A serine in an Asp-Ser-Met motif, the usual attachment point for the cofactor in this family, marks the site on the target, a phosphopantetheine-binding protein from Archangium. The serine sits at the start of a helix with an exposed hydrophobic face, bordered by loops and acidic side chains.

Target sequence: MSGDAKQRIRGFIAGLVEGHAGNTVFSDSESLFQSGRLDSMSAVELVTFLETEFGIDFANVDFDIAMLDSVDLIEGFVAPMLRPAAGGMSARR

The starting design is an 89-residue helical minibinder: SEDQIELIRLLIGIYILYKGMERLLIENGEDPEVVKEIRKIFKEHLKKLKEFEKNNDDPEEIIREFRKGLLYFIDLYFVLLKIIKRKKQ

This is the structural model for those sequences.
Amino acid sequence: MSGDAKQRIRGFIAGLVEGHAGNTVFSDSESLFQSGRLDSMSAVELVTFLETEFGIDFANVDFDIAMLDSVDLIEGFVAPMLRPAAGGMSARR
Amino acid sequence: SEDQIELIRLLIGIYILYKGMERLLIENGEDPEVVKEIRKIFKEHLKKLKEFEKNNDDPEEIIREFRKGLLYFIDLYFVLLKIIKRKKQ
Repeated sequence: MSGDAKQRIRGFIAGLVEGHAGNTVFSDSESLFQSGRLDSMSAVELVTFLETEFGIDFANVDFDIAMLDSVDLIEGFVAPMLRPAAGGMSARR
Repeated sequence: SEDQIELIRLLIGIYILYKGMERLLIENGEDPEVVKEIRKIFKEHLKKLKEFEKNNDDPEEIIREFRKGLLYFIDLYFVLLKIIKRKKQ
């Protein structure tokens, strides 16, 4: 959706991966939590980041951590909730 | 791993309850100091769970401790609901 949003997500994830030592190279499709690259506290940091940066209300969203398991998946989860008038069925422009 | 995913789900459950309580308090015009206190409780519990996980090697013990944390926040959420319902009559 927004290239800026994906870059911010990737930058935040890079910070988490770097804090966990080991291989710091990762792709946008690579598993973050099921692989064990990131721990449970990192999941809380991610959810906090997404709420603060994008206004996502996790209390009213039907989600599972599997939906946040890669940069690509996180972007796909976030994009519909940002309410931009981008190329969707609601935009006339 | 299965144990890692379970810990993640438990912590996210705690986070969701905390954000729900924060929202409930703000939407009902509660004193900002009460909101600050709930935030402090959440942060202190996260710190305690992080220290417990760091100091223990047994996944079953860690999961059990995280489940106790979740139950604590569930109870706290319902206490706040009762308090707010009484104020609204």

Its first helix lies along the site, and its second reaches target Met41 and Val44. All structures and effects on binding described here are computed, not measured. Each variant is built from and compared with the parent sequence, meaning the best design up to that point, and every replacement is in the binder.

## Variant 1: Tyr15→Met

With Tyr15→Met installed, the design is predicted to be an inferior binder. Tyr15, in the first helix, rests on target Val47 and Thr48. Methionine keeps Val47 but trades Thr48 for Val44, and its thin, flexible chain may cover this surface less well than an aromatic ring. Tyr15 stays.

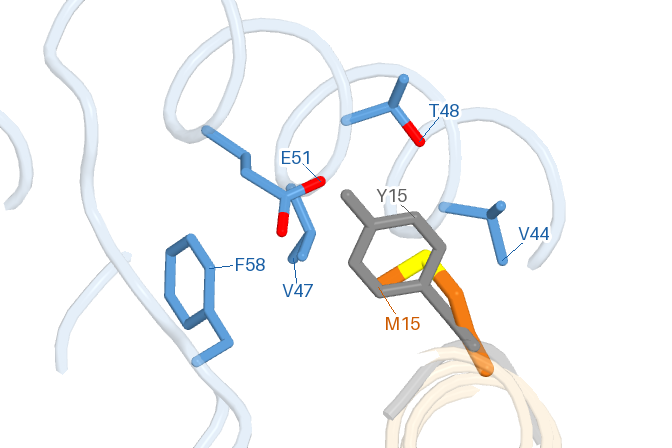
Tyr15→Met near target Val44, Val47 and Thr48, with the old side chain gray, the new one orange and target residues blue. Throughout, dashed lines are the polar contacts of just the one model drawn; the text goes by what most predictions agree on, which may be fewer bonds.

## Variant 2: Arg9→Ala/Leu11→Phe/Tyr15→Asn

Think of Arg9→Ala/Leu11→Phe/Tyr15→Asn as a large downgrade to predicted binding. In the parent's first helix, Arg9 forms a salt bridge with target Asp64, Leu11 lies against target Ser40, Met41 and Val44, and Tyr15 covers target Val47 and Thr48. The variant cannot be placed reliably and is dropped. Lost charge, crowding and lost hydrophobic cover could each contribute.

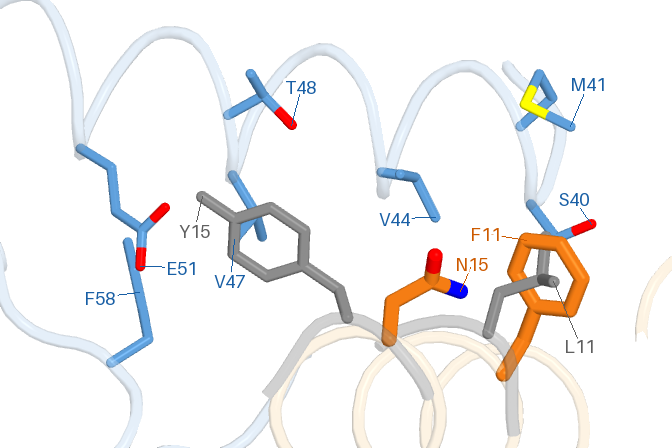
Leu11→Phe and Tyr15→Asn beside target Ser40, Met41, Val44, Val47 and Thr48.

## Variant 3: Ile8→His/Leu49→Tyr/Lys50→Thr

Versus the parent sequence, Ile8→His/Leu49→Tyr/Lys50→Thr is predicted to be by far the weaker binder. Ile8 of the first helix nestles among target Phe33, Ser40, Ala43 and Ile65. On the second helix, Leu49 grazes target Met41 and Lys50 leans on it. No dependable complex emerges, and the parent is kept. Polar histidine in a mostly hydrophobic hollow is a plausible cause, though it is not tested alone.

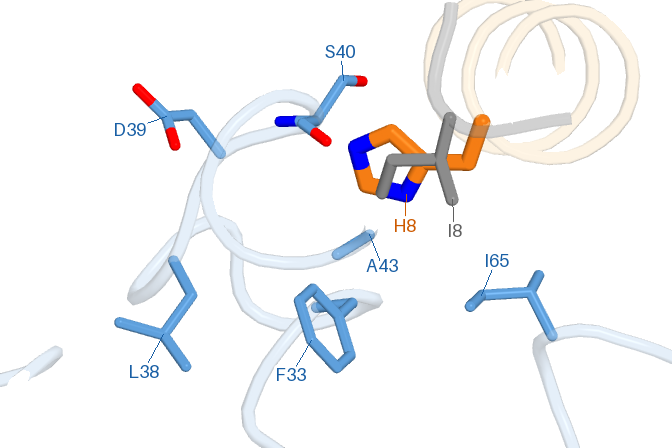
Ile8→His among target Phe33, Ser40, Ala43 and Ile65.

## Variant 4: Ile12→Leu

With Ile12→Leu installed, the model predicts a superior binder. Ile12, midway along the first helix, touches target Ala43, Val47 and Phe63. Leucine keeps these and also reaches Val44 and Ile65, although binder Ile16 loses target Ala59. Branching one carbon farther from the backbone appears to fill the hydrophobic center better. Leu12 enters the parent sequence.

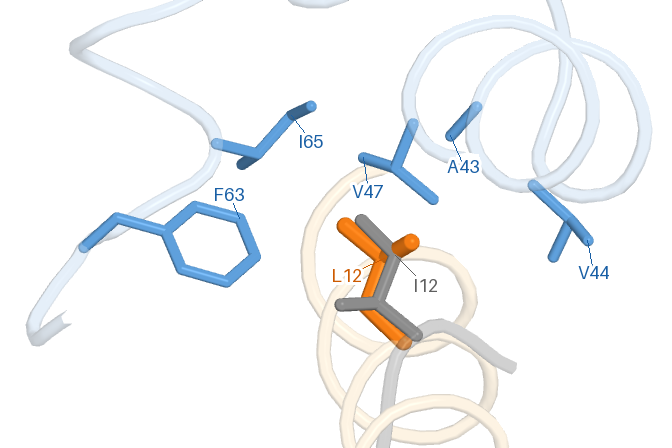
Ile12→Leu among target Ala43, Val44, Val47, Phe63 and Ile65.

## Variant 5: Leu46→Ile

Think of Leu46→Ile as a downgrade to predicted binding. Both side chains reach from the second helix to target Met41, and the variant even adds a salt bridge between binder Lys50 and target Asp39. The contacts therefore do not explain the loss, though isoleucine's lower preference for helices might play a part. Leu46 stays.

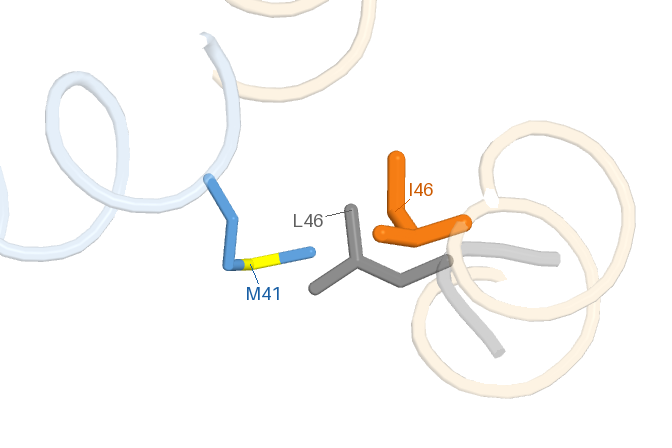
Leu46→Ile next to target Met41.

## Variant 6: Leu7→Val/Ile8→Asn/Leu12→Met

Versus the parent sequence, Leu7→Val/Ile8→Asn/Leu12→Met is expected to bind much more weakly. Leu7 only brushes target Ser40, but Ile8 and Leu12 fill the hydrophobic stretch from target Phe33 to Phe63. The variant has no trustworthy bound position and is set aside. Burying the amide of Asn8 could be costly, but its effect cannot be separated from those of the other replacements.

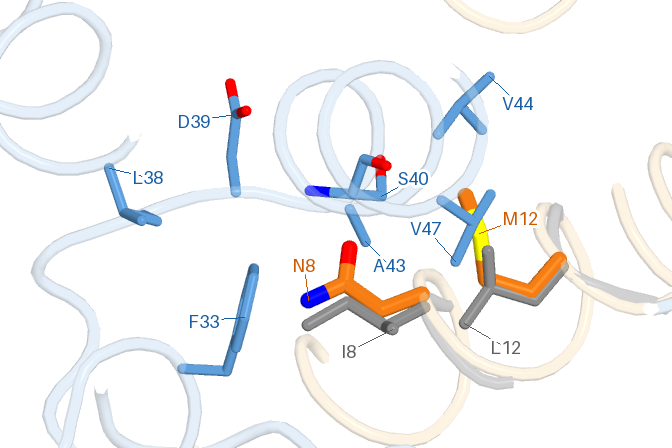
Leu12→Met and Ile8→Asn, laid onto the parent's pose, near target Phe33, Ser40, Ala43, Val44 and Val47.

## Variant 7: Gln4→Leu/Ile5→Met

With Gln4→Leu/Ile5→Met installed, the design is predicted to be a superior binder. Near the start of the first helix, Gln4 only skims target Leu38, Asp39 and Ser40, whereas leucine settles against Asp39 and Ser40. Met5 keeps isoleucine's contacts with target Phe33, Gln34 and Ile65. Binder Arg9 also gains target Ile65, and binder Glu53 forms a hydrogen bond to target Ser40. Closer packing at this end may explain the gain, and both replacements are carried forward.

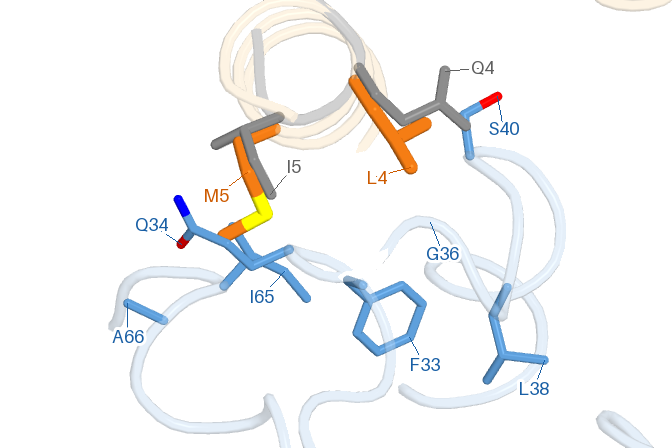
Ile5→Met and Gln4→Leu beside target Phe33, Gln34, Leu38, Ser40 and Ile65.

## Variant 8: Leu4→Arg

Think of Leu4→Arg as a neutral replacement for predicted binding. Arginine leaves target Asp39 and Ser40 to lie against Gly36 in the adjoining loop, while binder Lys19 stops packing against target Glu51. This edge position seems open enough for a long, charged chain to find another resting place. Leu4 is retained.

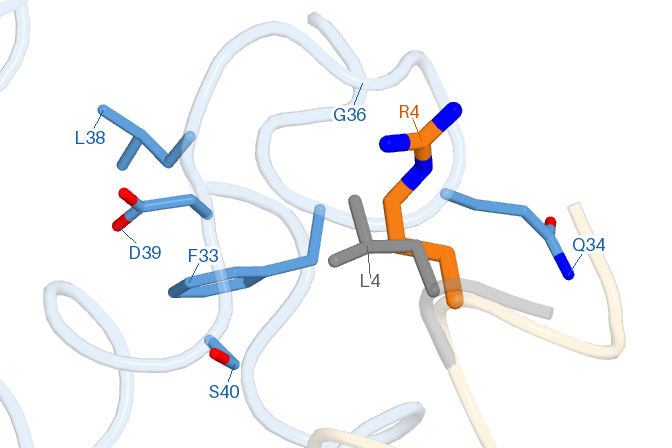
Leu4→Arg near target Gly36, Asp39 and Ser40.

## Variant 9: Glu2→Gly/Ile8→Val/Lys50→Arg

Versus the parent sequence, Glu2→Gly/Ile8→Val/Lys50→Arg is probably the weaker binder by prediction. Position 2 makes no lasting target contact either way, and Arg50 leans on target Met41 as lysine does. Val8 keeps target Ser40, Ala43 and Ile65 but falls short of Phe33, while binder Tyr15 gains target Val44. An underfilled hollow is a reasonable explanation, although Gly2 could also loosen the helix. None of the replacements is kept.

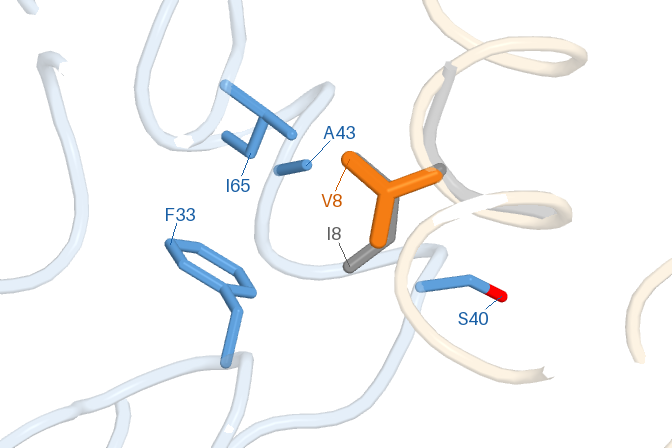
Ile8→Val among target Phe33, Ser40, Ala43 and Ile65.

## Variant 10: Leu11→Arg

With Leu11→Arg installed, the design is predicted to be a far inferior binder. Leu11 covers target Ser40, Met41 and Val44, and with arginine there the model finds no convincing complex. This lone replacement suggests that the patch needs a compact nonpolar partner and copes poorly with a long, charged one. Leu11 stays.

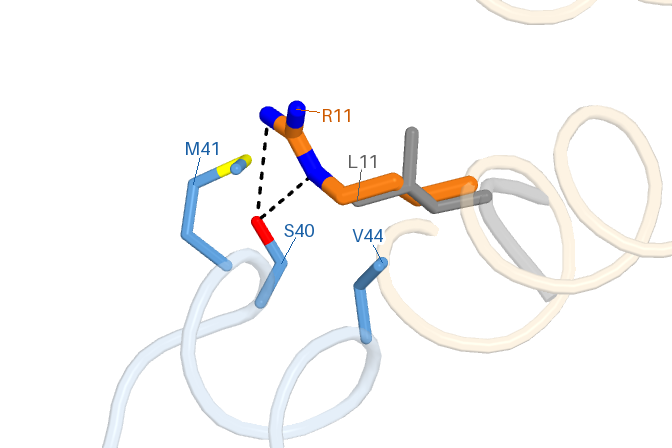
Leu11→Arg facing target Ser40, Met41 and Val44.

## Variant 11: Lys19→Arg

Think of Lys19→Arg as an upgrade to predicted binding. Late in the first helix, Lys19 both lies against target Glu51 and forms a salt bridge with it. Arginine keeps the salt bridge, and binder Tyr15 now supplies the packing against Glu51. The broad guanidinium group may pair with the carboxylate more favorably than lysine's amine does. Arg19 joins the parent sequence.

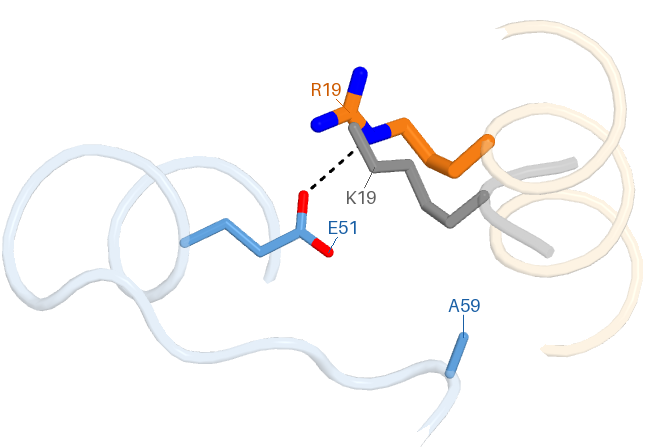
Lys19→Arg near target Glu51 and Ala59.

## Variant 12: Gly20→Lys

Versus the parent sequence, Gly20→Lys is predicted to be an equally good binder. Gly20, in the first helix, has no stable target contact, while lysine donates a hydrogen bond to the backbone of target Ala59. Binder Leu4 and Arg19 gain packing against target Asp39 and Glu51, respectively, and binder Arg9 loses its packing against target Asp64. An exposed hydrogen bond competes with water and may add little. The parent is unchanged.

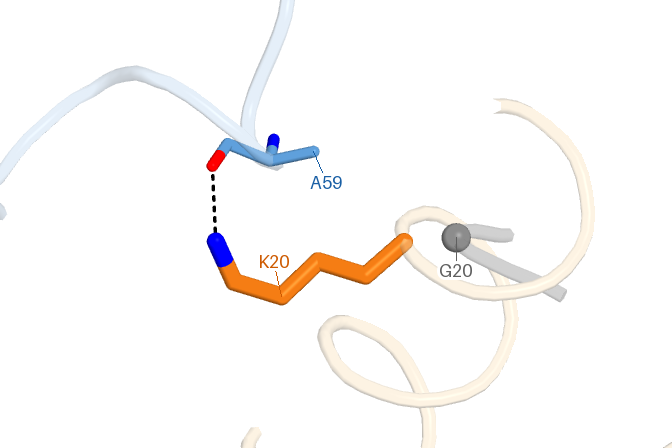
Gly20→Lys beside target Ala59.

## Variant 13: Leu7→Arg/Ile16→Val/Gly20→Lys

With Leu7→Arg/Ile16→Val/Gly20→Lys installed, the model predicts a superior binder. Position 7 has no persistent target contact before or after. Val16 keeps target Phe63 but gives up Ala59, which Lys20 now both packs against and holds by a backbone hydrogen bond. Binder Arg19 gains packing against target Glu51 as binder Tyr15 loses it, and binder Met5 loses target Ala66.

Since Gly20→Lys alone is neutral, the gain appears to need at least one of the other replacements. The smaller valine may make room for lysine, or Arg7 may suit the acidic target from a distance. All three are carried forward.

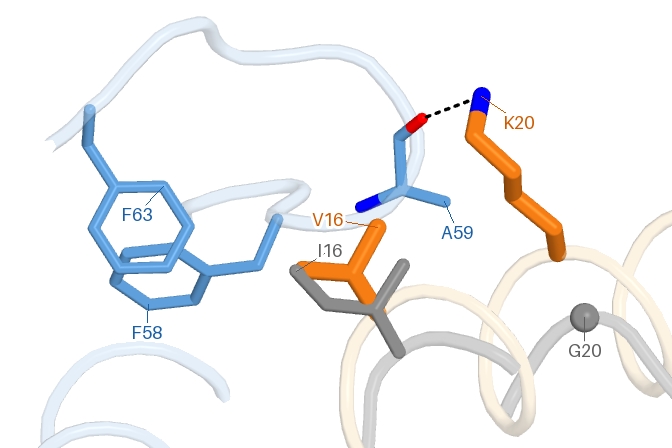
Ile16→Val and Gly20→Lys beside target Phe58, Ala59 and Phe63.

## Variant 14: Leu4→Thr/Glu53→Lys

Think of Leu4→Thr/Glu53→Lys as a downgrade to predicted binding. In the parent, target Ser40 has Leu4 against it and a hydrogen bond from the second helix's Glu53. The shorter Thr4 merely grazes target Phe33, and Lys53 only brushes target Asp39 and Ser40. Both holds on the serine loosen, so either could account for the loss. The parent is kept.

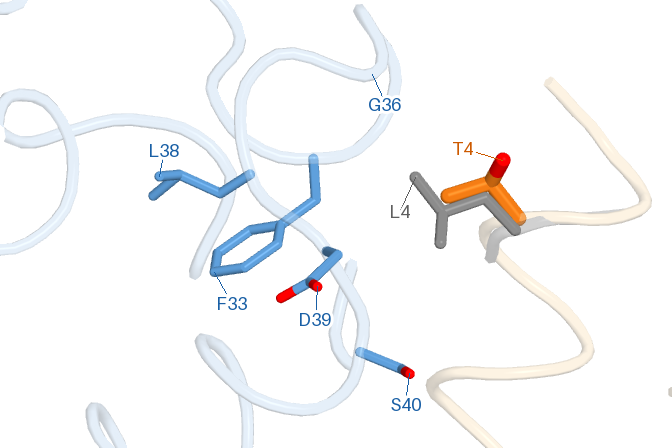
Leu4→Thr near target Phe33, Asp39 and Ser40.

## Variant 15: Leu12→Tyr/Tyr15→Arg/Lys20→Thr

Versus the parent sequence, Leu12→Tyr/Tyr15→Arg/Lys20→Thr is expected to be much the weaker binder. In the parent, Leu12 fills the hydrophobic center, Tyr15 lies on target Val47 and Phe58 with a hydrogen bond to Glu51, and Lys20 holds target Ala59. The variant yields no reliable complex and is dropped. Tyr12 may be too bulky and Arg15 too polar, but neither is tested separately.

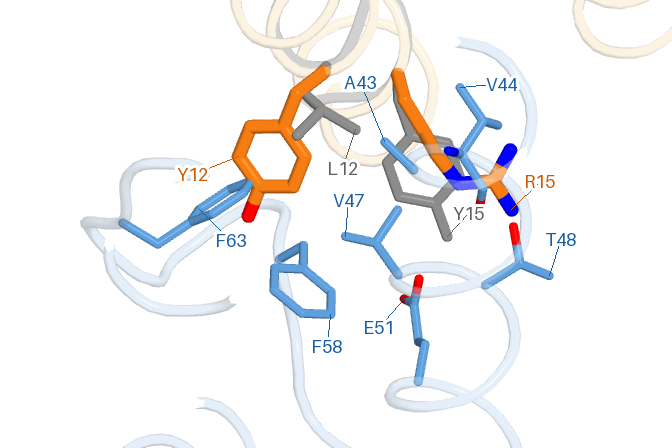
Leu12→Tyr and Tyr15→Arg, laid onto the parent's pose, near target Val44, Val47, Glu51, Phe58 and Phe63.

## Variant 16: Leu4→Arg

With Leu4→Arg installed in the current parent sequence, the design is predicted to be an inferior binder. Arginine leaves target Ser40, lies against Gly36 and forms a hydrogen bond to the backbone of Gln34. The same replacement is neutral in variant 8, so its cost seems to depend on context, perhaps on Arg7 now sitting one turn away. The contacts do not settle this, and Leu4 stays.

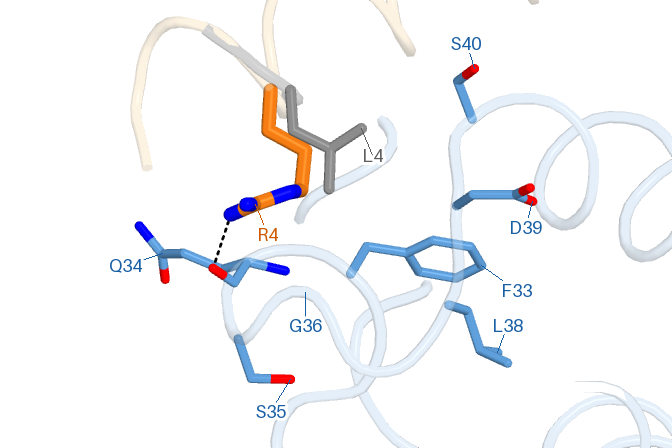
Leu4→Arg near target Gln34, Gly36 and Ser40.

## Variant 17: Lys47→Ala/Arg86→Lys

Think of Lys47→Ala/Arg86→Lys as neutral for predicted binding. These positions, on the binder's second and third helices, make no sustained contact with the target before or after, which fits the lack of effect. The parent is retained.

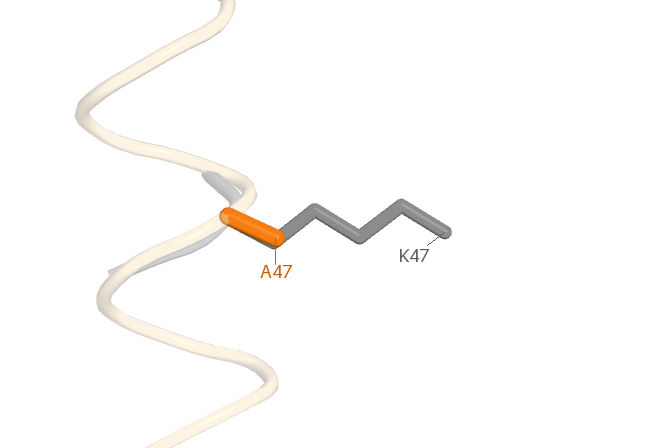
Lys47→Ala, with no target residue close enough to be drawn.

## The resulting design

The best design overall is variant 13, which carries Gln4→Leu/Ile5→Met/Leu7→Arg/Ile12→Leu/Ile16→Val/Lys19→Arg/Gly20→Lys. It is predicted to bind far better than the starting design, with a confidently modelled interface.

Final sequence: SEDLMERIRLLLGIYVLYRKMERLLIENGEDPEVVKEIRKIFKEHLKKLKEFEKNNDDPEEIIREFRKGLLYFIDLYFVLLKIIKRKKQ

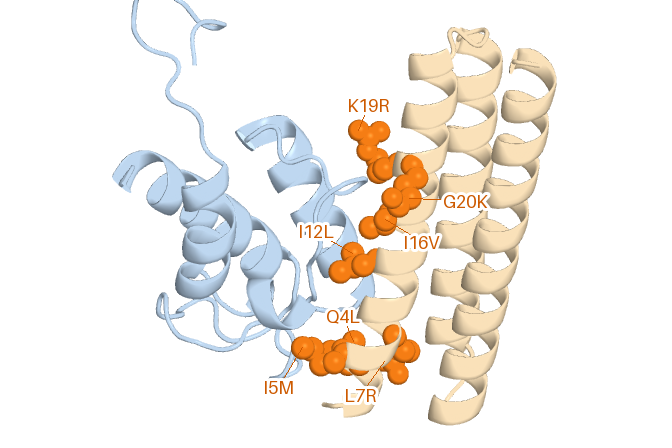
The whole final complex, with the target pale blue, the binder pale orange and side chains that differ from the start as orange spheres.

## What the target wants

The predictions favor a helix that lays aliphatic side chains along the target's hydrophobic face: Ile8 toward target Phe33 and Ile65, Leu11 over target Met41 and Val44, and Leu12 between target Ala43, Val47 and Phe63. Shape matters as well as size, since leucine is preferred to isoleucine at both 12 and 46. Tyr15 and Val16 extend this surface to target Phe58 and Phe63.

At one end, the favored design places Met5 against target Phe33 and flanks target Ser40 with Leu4 and the hydrogen-bonding Glu53. Basic residues line the acidic rim, with Arg9 at target Asp64, Arg19 at Glu51 and Arg23 at Asp57. Lys20 reaches target Ala59, but shows a benefit only as part of a combination.

The predictions argue against arginine at 11, methionine at 15 and, in the final context, arginine at 4. Combinations that put polar or bulky residues into the hydrophobic center, or shorten Ile8, also fare poorly. An extra salt bridge or hydrogen bond at the edge does not by itself ensure better predicted binding.